# Fitting a nanobody to a tyrosine-rich site on an ATLF-like domain

A protein surface that mixes aromatic rings, charged side chains and exposed backbone poses a problem of balance: a partner must cover the rings while satisfying the polar groups it screens from water. The target here, an ATLF-like domain-containing protein from Bacillaceae, presents such a surface across several helices, loops and a strand. All structures and binding outcomes below come from computation, and none has been measured.

Target sequence: MKGFVKKAGFLLLAVGLLWQFGVAGEASAAAPQGKTEQVNNVLDRLVTVQTVGDYDDQAARDMVYRVWNIHPNILVALDKAGVEVKFINFPLTDLPEYAYLKGVVPRGWEHTGYTWDDVPGAGGKTVVARIGYSDSGNMHSSLNLELHETAHAIDYYVFGNISYSEDFKRIHSEERLGFSDNPYYSYPEEYFAETFAYYHRGEESREHLKAVAPKTYEFMDKLYRNIPNHGRETAKERSAKMQEYRVHPLAS

Starting nanobody (VHH): QVQLQESGGGLVAAGGSLRLSCAASGNLSDFLSVGWYRQAPGKERELVASIRSRVITDYADSVKGRFTISRDNAKNTVYLAMASLKPEDTAVYYCAATDAYLSGIFKIKEEEFQYWGQGTQVTVSS

Folding the sequences together gives this model.
Amino acid sequence: MKGFVKKAGFLLLAVGLLWQFGVAGEASAAAPQGKTEQVNNVLDRLVTVQTVGDYDDQAARDMVYRVWNIHPNILVALDKAGVEVKFINFPLTDLPEYAYLKGVVPRGWEHTGYTWDDVPGAGGKTVVARIGYSDSGNMHSSLNLELHETAHAIDYYVFGNISYSEDFKRIHSEERLGFSDNPYYSYPEEYFAETFAYYHRGEESREHLKAVAPKTYEFMDKLYRNIPNHGRETAKERSAKMQEYRVHPLAS
Amino acid sequence: QVQLQESGGGLVAAGGSLRLSCAASGNLSDFLSVGWYRQAPGKERELVASIRSRVITDYADSVKGRFTISRDNAKNTVYLAMASLKPEDTAVYYCAATDAYLSGIFKIKEEEFQYWGQGTQVTVSS
Repeated sequence: MKGFVKKAGFLLLAVGLLWQFGVAGEASAAAPQGKTEQVNNVLDRLVTVQTVGDYDDQAARDMVYRVWNIHPNILVALDKAGVEVKFINFPLTDLPEYAYLKGVVPRGWEHTGYTWDDVPGAGGKTVVARIGYSDSGNMHSSLNLELHETAHAIDYYVFGNISYSEDFKRIHSEERLGFSDNPYYSYPEEYFAETFAYYHRGEESREHLKAVAPKTYEFMDKLYRNIPNHGRETAKERSAKMQEYRVHPLAS
Repeated sequence: QVQLQESGGGLVAAGGSLRLSCAASGNLSDFLSVGWYRQAPGKERELVASIRSRVITDYADSVKGRFTISRDNAKNTVYLAMASLKPEDTAVYYCAATDAYLSGIFKIKEEEFQYWGQGTQVTVSS
């Protein structure tokens, strides 16, 4: 349905908000040993694949890998906040968390004939994306569905709505039109989520972001520094796990 | 299981003030959006005020400047401060919340709120 994206040019997103980001500063207490186990446990706990019947195993692995490649400080913080990321091959309204939306028409979808049963992703405390819907044109307009939806949870549950911080609002006002003239990105949290997706999707999109929105690029590159140091050594441990899990080479 | 319980309703003279409270049994900080709805006799339930994130407040035109929504995550409570009350504000007031980001930059539809309280009556005498 090629016209479907145009009619549904409304991306459904999940965002949480806390100004008082209560990350406890006891990172050193977890450091002596078991760091590799703790990181691996976080990765397994944070991202799950839930399927019924046959599914595109390769797409699912690619989606898992993209989220696992987010900086480990951020992933640990997501896990501590109780956020889950679920990749599914069935309607999101079949999940208990979203069952109350069965048959409900999303705002802006009144002319599509679709309901929340048809929406490929959502965010919140439970981030959801349907396997195989990652790329733009699959009932959404984001560069990458799962990264965009995960970014909203990061913004709210990890950073207490950093997209509305004075620093990010200034960068947003300076660079958003150079990035895109889509009016949805006039909102700081939508600009944050999509530029986060550009930064993390792969080398080509990251280079594009740097070229058209260099301050935004720098902000995304340094985002992890806004979190306590307890996950900093995780990069080596994640690399070992990623080698073990590798199903595809990283996109160049 | 999250439960929401409203309190603070009652009978008040026109021009008076009330503060409604909504206590959450779960962790209020989990909810991206909280709101107050009201239903007058014989009318459909309507949005009064909502907070999306910590910073985005929306008010019905009929209450702008008179009502203030706030949330205190440490006390697990959402408030509605109501001033300059009118007989037209007479209704059952409901607290609502959701931990899903469903409409982001747009007003959240009533059906998109996941949890609801039982309601508290506010009666404004003329």

Numbering is sequential along each chain and follows no antibody scheme. Target residues are labelled as such, and all others belong to the nanobody.

At the start, the nanobody's CDR1 loop meets target Lys125, Tyr156 and Tyr157, while CDR2 rests on target Tyr164. CDR3 reaches from target Tyr100 and Arg107 across to target Glu190. Each mutant is built from and compared with the current lead, the best design up to that point.

## 1. Ser103Ala

This replacement is predicted to weaken binding and is discarded. Ser103 in CDR3 has no persistent target partner, and alanine only grazes target Trp116 and Tyr184. The contacts do not explain the loss, though the hydroxyl may support the loop's shape.

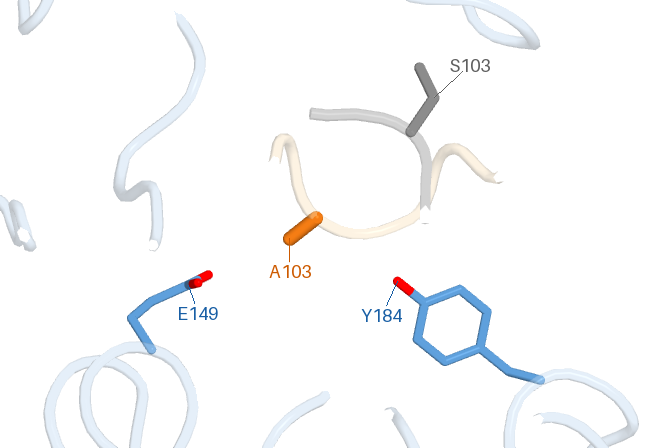
Ser103Ala near target Glu149 and Tyr184, with the old binder overlaid on the new pose, the old side chain gray, the new one orange and target residues blue. The close-ups each come from a single predicted structure, whose polar contacts are dashed; only those that persist from model to model count as bonds in the text.

## 2. Ile105Gly

The mutant is predicted to bind more tightly and becomes the current lead. Ile105 in CDR3 lies against target Tyr184 and Tyr187, whereas glycine merely brushes target Tyr187, Glu189 and Glu190. Meanwhile, Tyr101 gains a hydrogen bond to target Glu189. Removing a branched side chain may let the loop settle better beside these acidic residues.

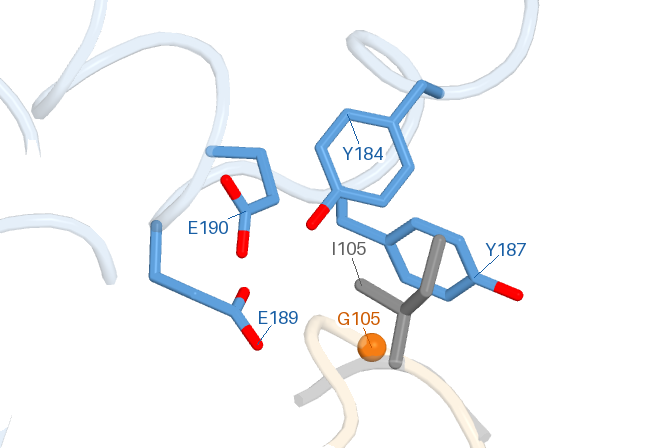
Ile105Gly beside target Tyr184, Tyr187, Glu189 and Glu190.

## 3. Ser29Phe

Predicted binding is about the same, so serine stays. Either residue at this CDR1 position hydrogen-bonds to target Tyr156 through its backbone. Elsewhere, Leu32 and Asp99 lose contact with target Tyr157, and Thr98 loses its hydrogen bond to target Tyr100, without evident net cost.

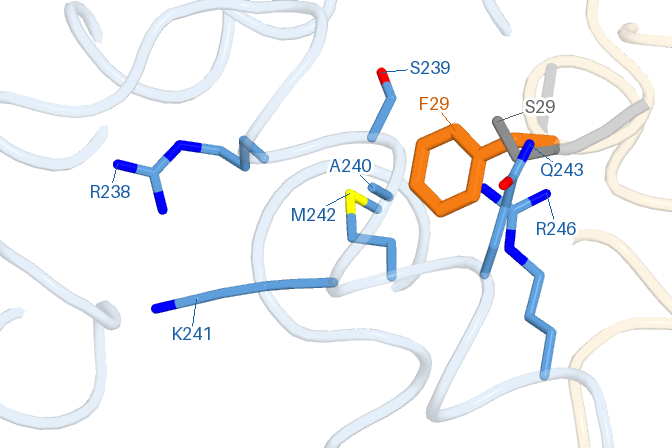
Ser29Phe with target Arg238 through Gln243 and Arg246, the old binder overlaid on the new pose.

## 4. Gly104Arg + Glu112Arg

Together these CDR3 replacements are expected to hurt, and neither is kept. Gly104 makes only glancing contacts, while Arg104 lies against target Pro106, Arg107, Trp109 and Trp116. Arg112 rests on target Leu101 and Val104 but gives up the hydrogen bonds of Glu112 to target Tyr100 and Trp116. Added positive charge near target Arg107 may be unfavorable, although neither replacement can be blamed alone.

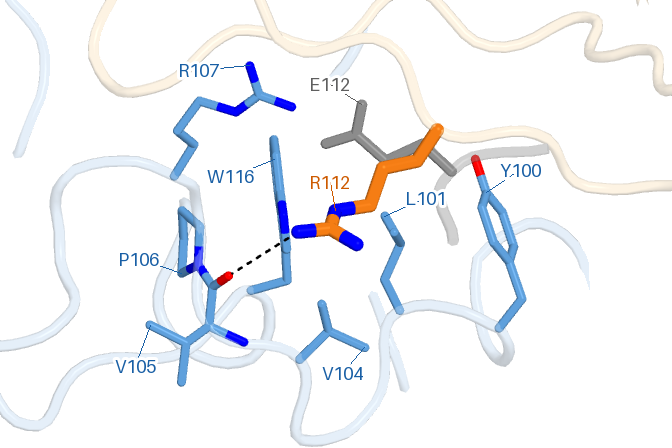
Glu112Arg among target Tyr100, Leu101, Val104, Arg107 and Trp116.

## 5. Tyr101Phe

The result is a large predicted loss, and tyrosine is retained. Phenylalanine preserves this CDR3 residue's backbone hydrogen bond to target Gly123 and its packing against target His152. Lacking a hydroxyl, however, it cannot hydrogen-bond to target Glu189 and Glu190. Leu32 also slips off target Tyr157. The hydroxyl appears important, at least in this lead.

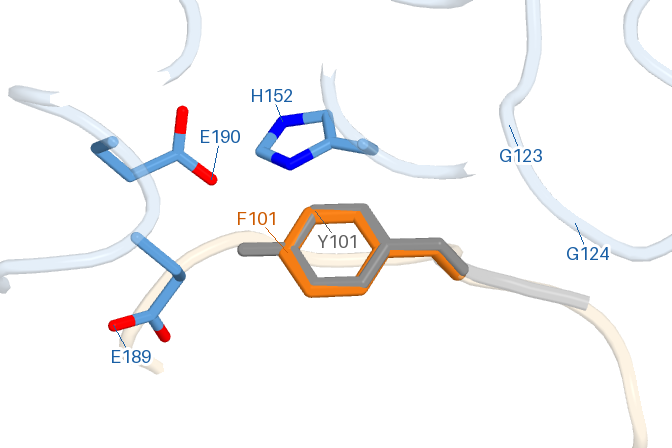
Tyr101Phe beside target Gly123, His152, Glu189 and Glu190.

## 6. Gly104Arg + Lys109Phe

The pair is predicted to make little difference and is not adopted. Arg104 trades glycine's light contacts for a salt bridge to target Glu149 and a hydrogen bond to target Tyr184. Phe109 stays against target Arg107 but lacks the amino group with which lysine bonds to the backbone of target Val105. Thr98 and Phe106 also lose contacts, so gains and losses may cancel.

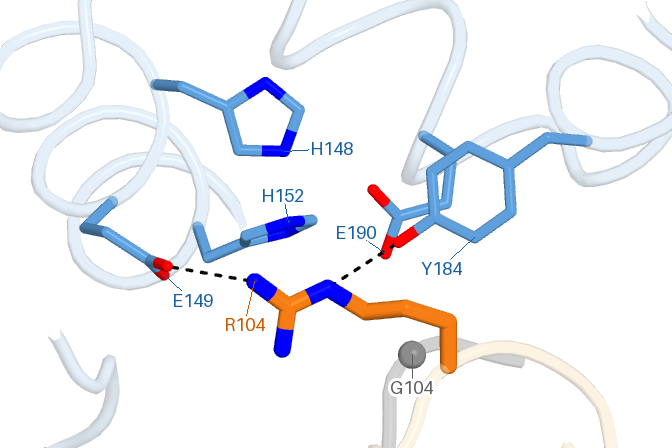
Gly104Arg near target Glu149, His152, Tyr184 and Glu190.

## 7. Leu32Ile + Phe106Tyr

This combination is predicted to strengthen binding, and both replacements enter the current lead. In CDR1, Ile32 sits against target Tyr156 and Tyr157 as leucine does. In CDR3, Tyr106 keeps phenylalanine's contact with target Arg107 but loses that with target Tyr184. These contacts do not account for the gain, and the credit cannot be divided between the replacements.

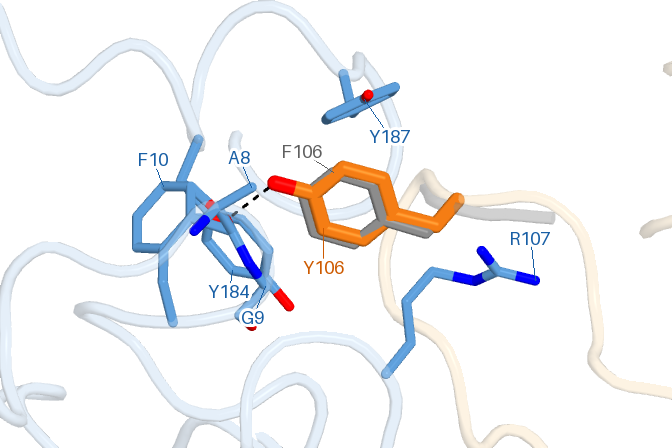
Phe106Tyr with target Arg107, Tyr184 and Tyr187.

## 8. Ser29Phe

On the updated lead, this replacement again leaves predicted binding essentially unchanged and is set aside. The backbone hydrogen bond persists, and the ring now lies against target Tyr156 and Tyr157. Framework Arg71 gains a hydrogen bond to target Tyr156, while Tyr106 leaves target Arg107. The extra aromatic contact brings no clear net benefit.

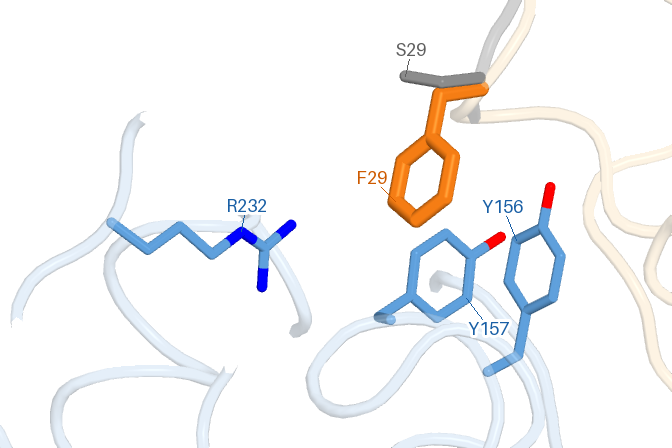
Ser29Phe beside target Tyr156, Tyr157 and Arg232.

## 9. Gly104Ala

No appreciable change in binding is predicted, so glycine remains. Alanine replaces glancing contacts with closer packing against target Tyr184, Tyr187 and Glu190. The backbones of Ala104 and Gly105 gain hydrogen bonds to target Arg107 and Glu189, respectively. Tyr106 no longer rests on target Arg107, which may offset these additions.

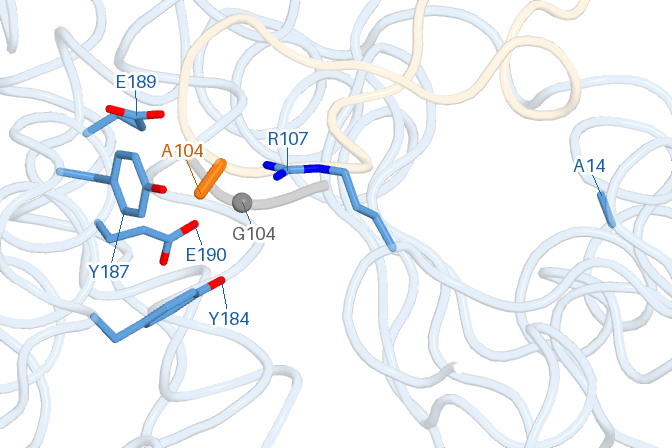
Gly104Ala among target Arg107, Tyr184, Tyr187, Glu189 and Glu190.

## 10. Phe31Arg

This mutant is predicted to bind far more weakly and is rejected. Both residues make the same CDR1 backbone hydrogen bond to target Tyr156, so the target contacts offer no explanation. Phenylalanine may brace the nanobody's own loops, a role for which a flexible, charged side chain is poorly suited.

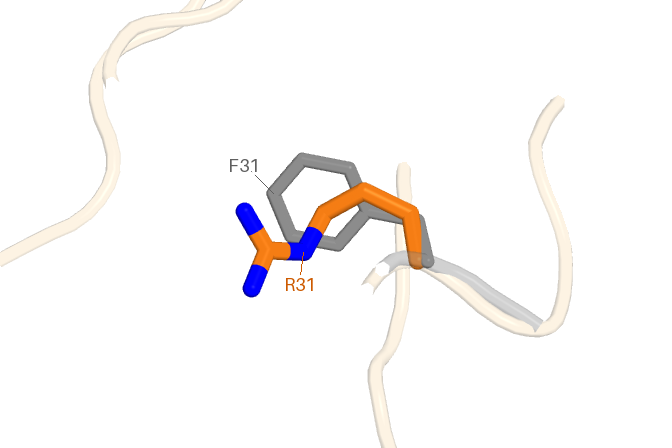
Phe31Arg, with no target residue near enough to be drawn.

## 11. Glu112Ile

The replacement is predicted to impair binding severely, and glutamate stays. Isoleucine retains the backbone hydrogen bond to target Tyr100 but has no carboxylate to accept one from target Trp116. Lys109 also loses its bond to target Val105 and sits close to the like charge of target Arg107. Glu112 may help balance these positive groups, an inference that also fits the predicted loss with Gly104Arg + Glu112Arg.

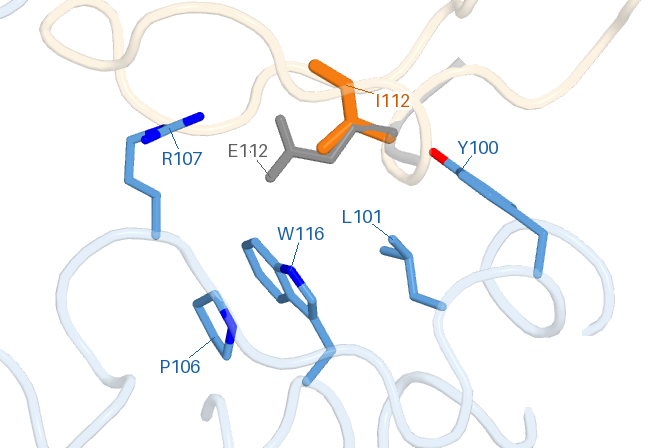
Glu112Ile near target Tyr100, Leu101, Arg107 and Trp116.

## 12. Tyr101Phe

This time predicted binding holds about level, and the current lead keeps tyrosine. The hydrogen bonds to target Glu189 and Glu190 disappear as before. Now, however, Arg54 gains a hydrogen bond to target Tyr156 and Ala100 meets target Tyr98. These contacts may compensate, suggesting that the hydroxyl's value depends on the rest of the interface.

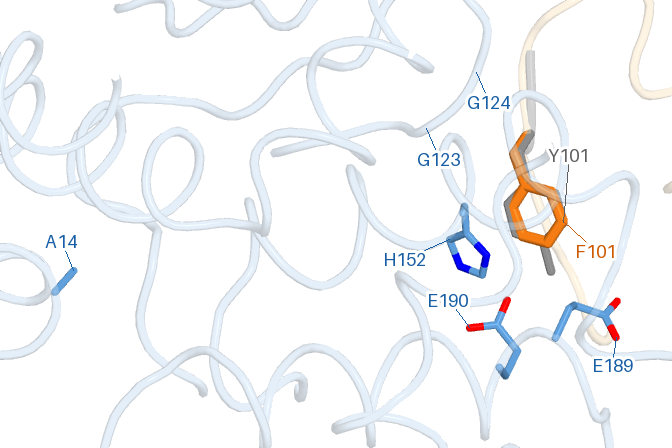
Tyr101Phe with target Gly123, His152, Glu189 and Glu190.

## 13. Arg54Gly

This CDR2 replacement is expected to help and is carried forward. Arginine lies against target Tyr156, whereas glycine only skims target Tyr156 and Asn161. Val55 now reaches target Asn161, and Arg71 hydrogen-bonds to target Tyr156. Removing the long side chain plausibly makes room for both.

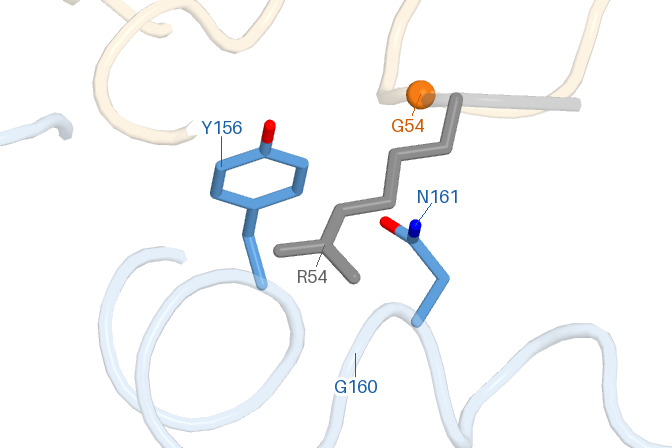
Arg54Gly beside target Tyr156, Gly160 and Asn161.

## 14. Ile56Arg + Lys107Arg

The mutant is predicted to bind about as well as the current lead, which stands. In CDR2, Arg56 keeps isoleucine's contact with target Tyr164 and extends to target Tyr187. Nanobody residue 107 bonds to target Arg107 through its backbone with either side chain. Tyr101 loses its hydrogen bond to target Glu189, perhaps cancelling the added packing.

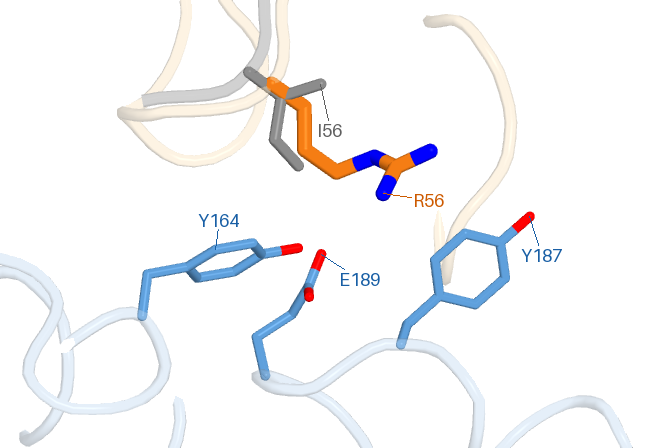
Ile56Arg near target Tyr164, Tyr187 and Glu189.

## What this target wants from a binder

The best design carries Leu32Ile + Arg54Gly + Ile105Gly + Phe106Tyr. It is predicted to bind far more tightly than the starting nanobody, and its interface is modelled with confidence.

Final sequence: QVQLQESGGGLVAAGGSLRLSCAASGNLSDFISVGWYRQAPGKERELVASIRSGVITDYADSVKGRFTISRDNAKNTVYLAMASLKPEDTAVYYCAATDAYLSGGYKIKEEEFQYWGQGTQVTVSS

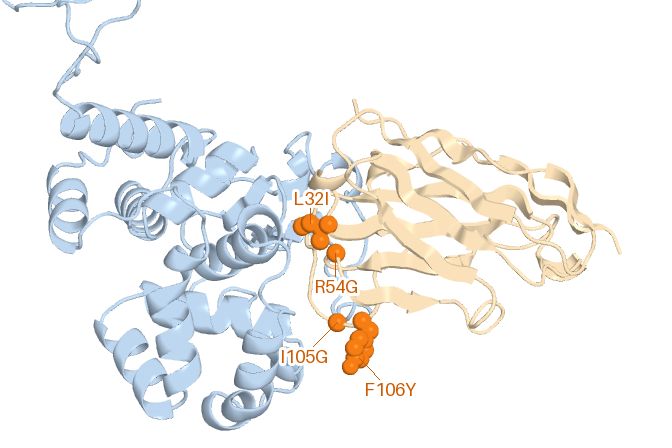
The final complex, with the target pale blue, the nanobody pale orange and side chains that differ from the start as orange spheres.

CDR3 carries much of the modelled interface. Asp99 and Tyr101 pair with the backbone of target Lys125 and Gly123, and hydrophobic Leu102 covers target Leu101 and Trp116. CDR1 holds target Tyr156 and Tyr157, while Val55 and Ile56 cover target Tyr164. Salt bridges join Asp30 to target Lys125 and Arg52 to target Glu189.

The predictions favor aromatic Phe31 and acidic Glu112, although the final model shows only their backbones bonding to the target. Tyrosine is the safer choice at 101, where its hydroxyl reaches the target's glutamates. Glycine is favored at 54 and 105, serine over alanine at 103, and Ile32 with Tyr106 as a pair.

They argue against arginine at 31 and against removing the acid at 112. Larger side chains at 29, 56 or 104 can add contacts, yet none of the mutants carrying them shows a predicted gain. At this site, giving neighboring residues room appears more useful than adding bulk.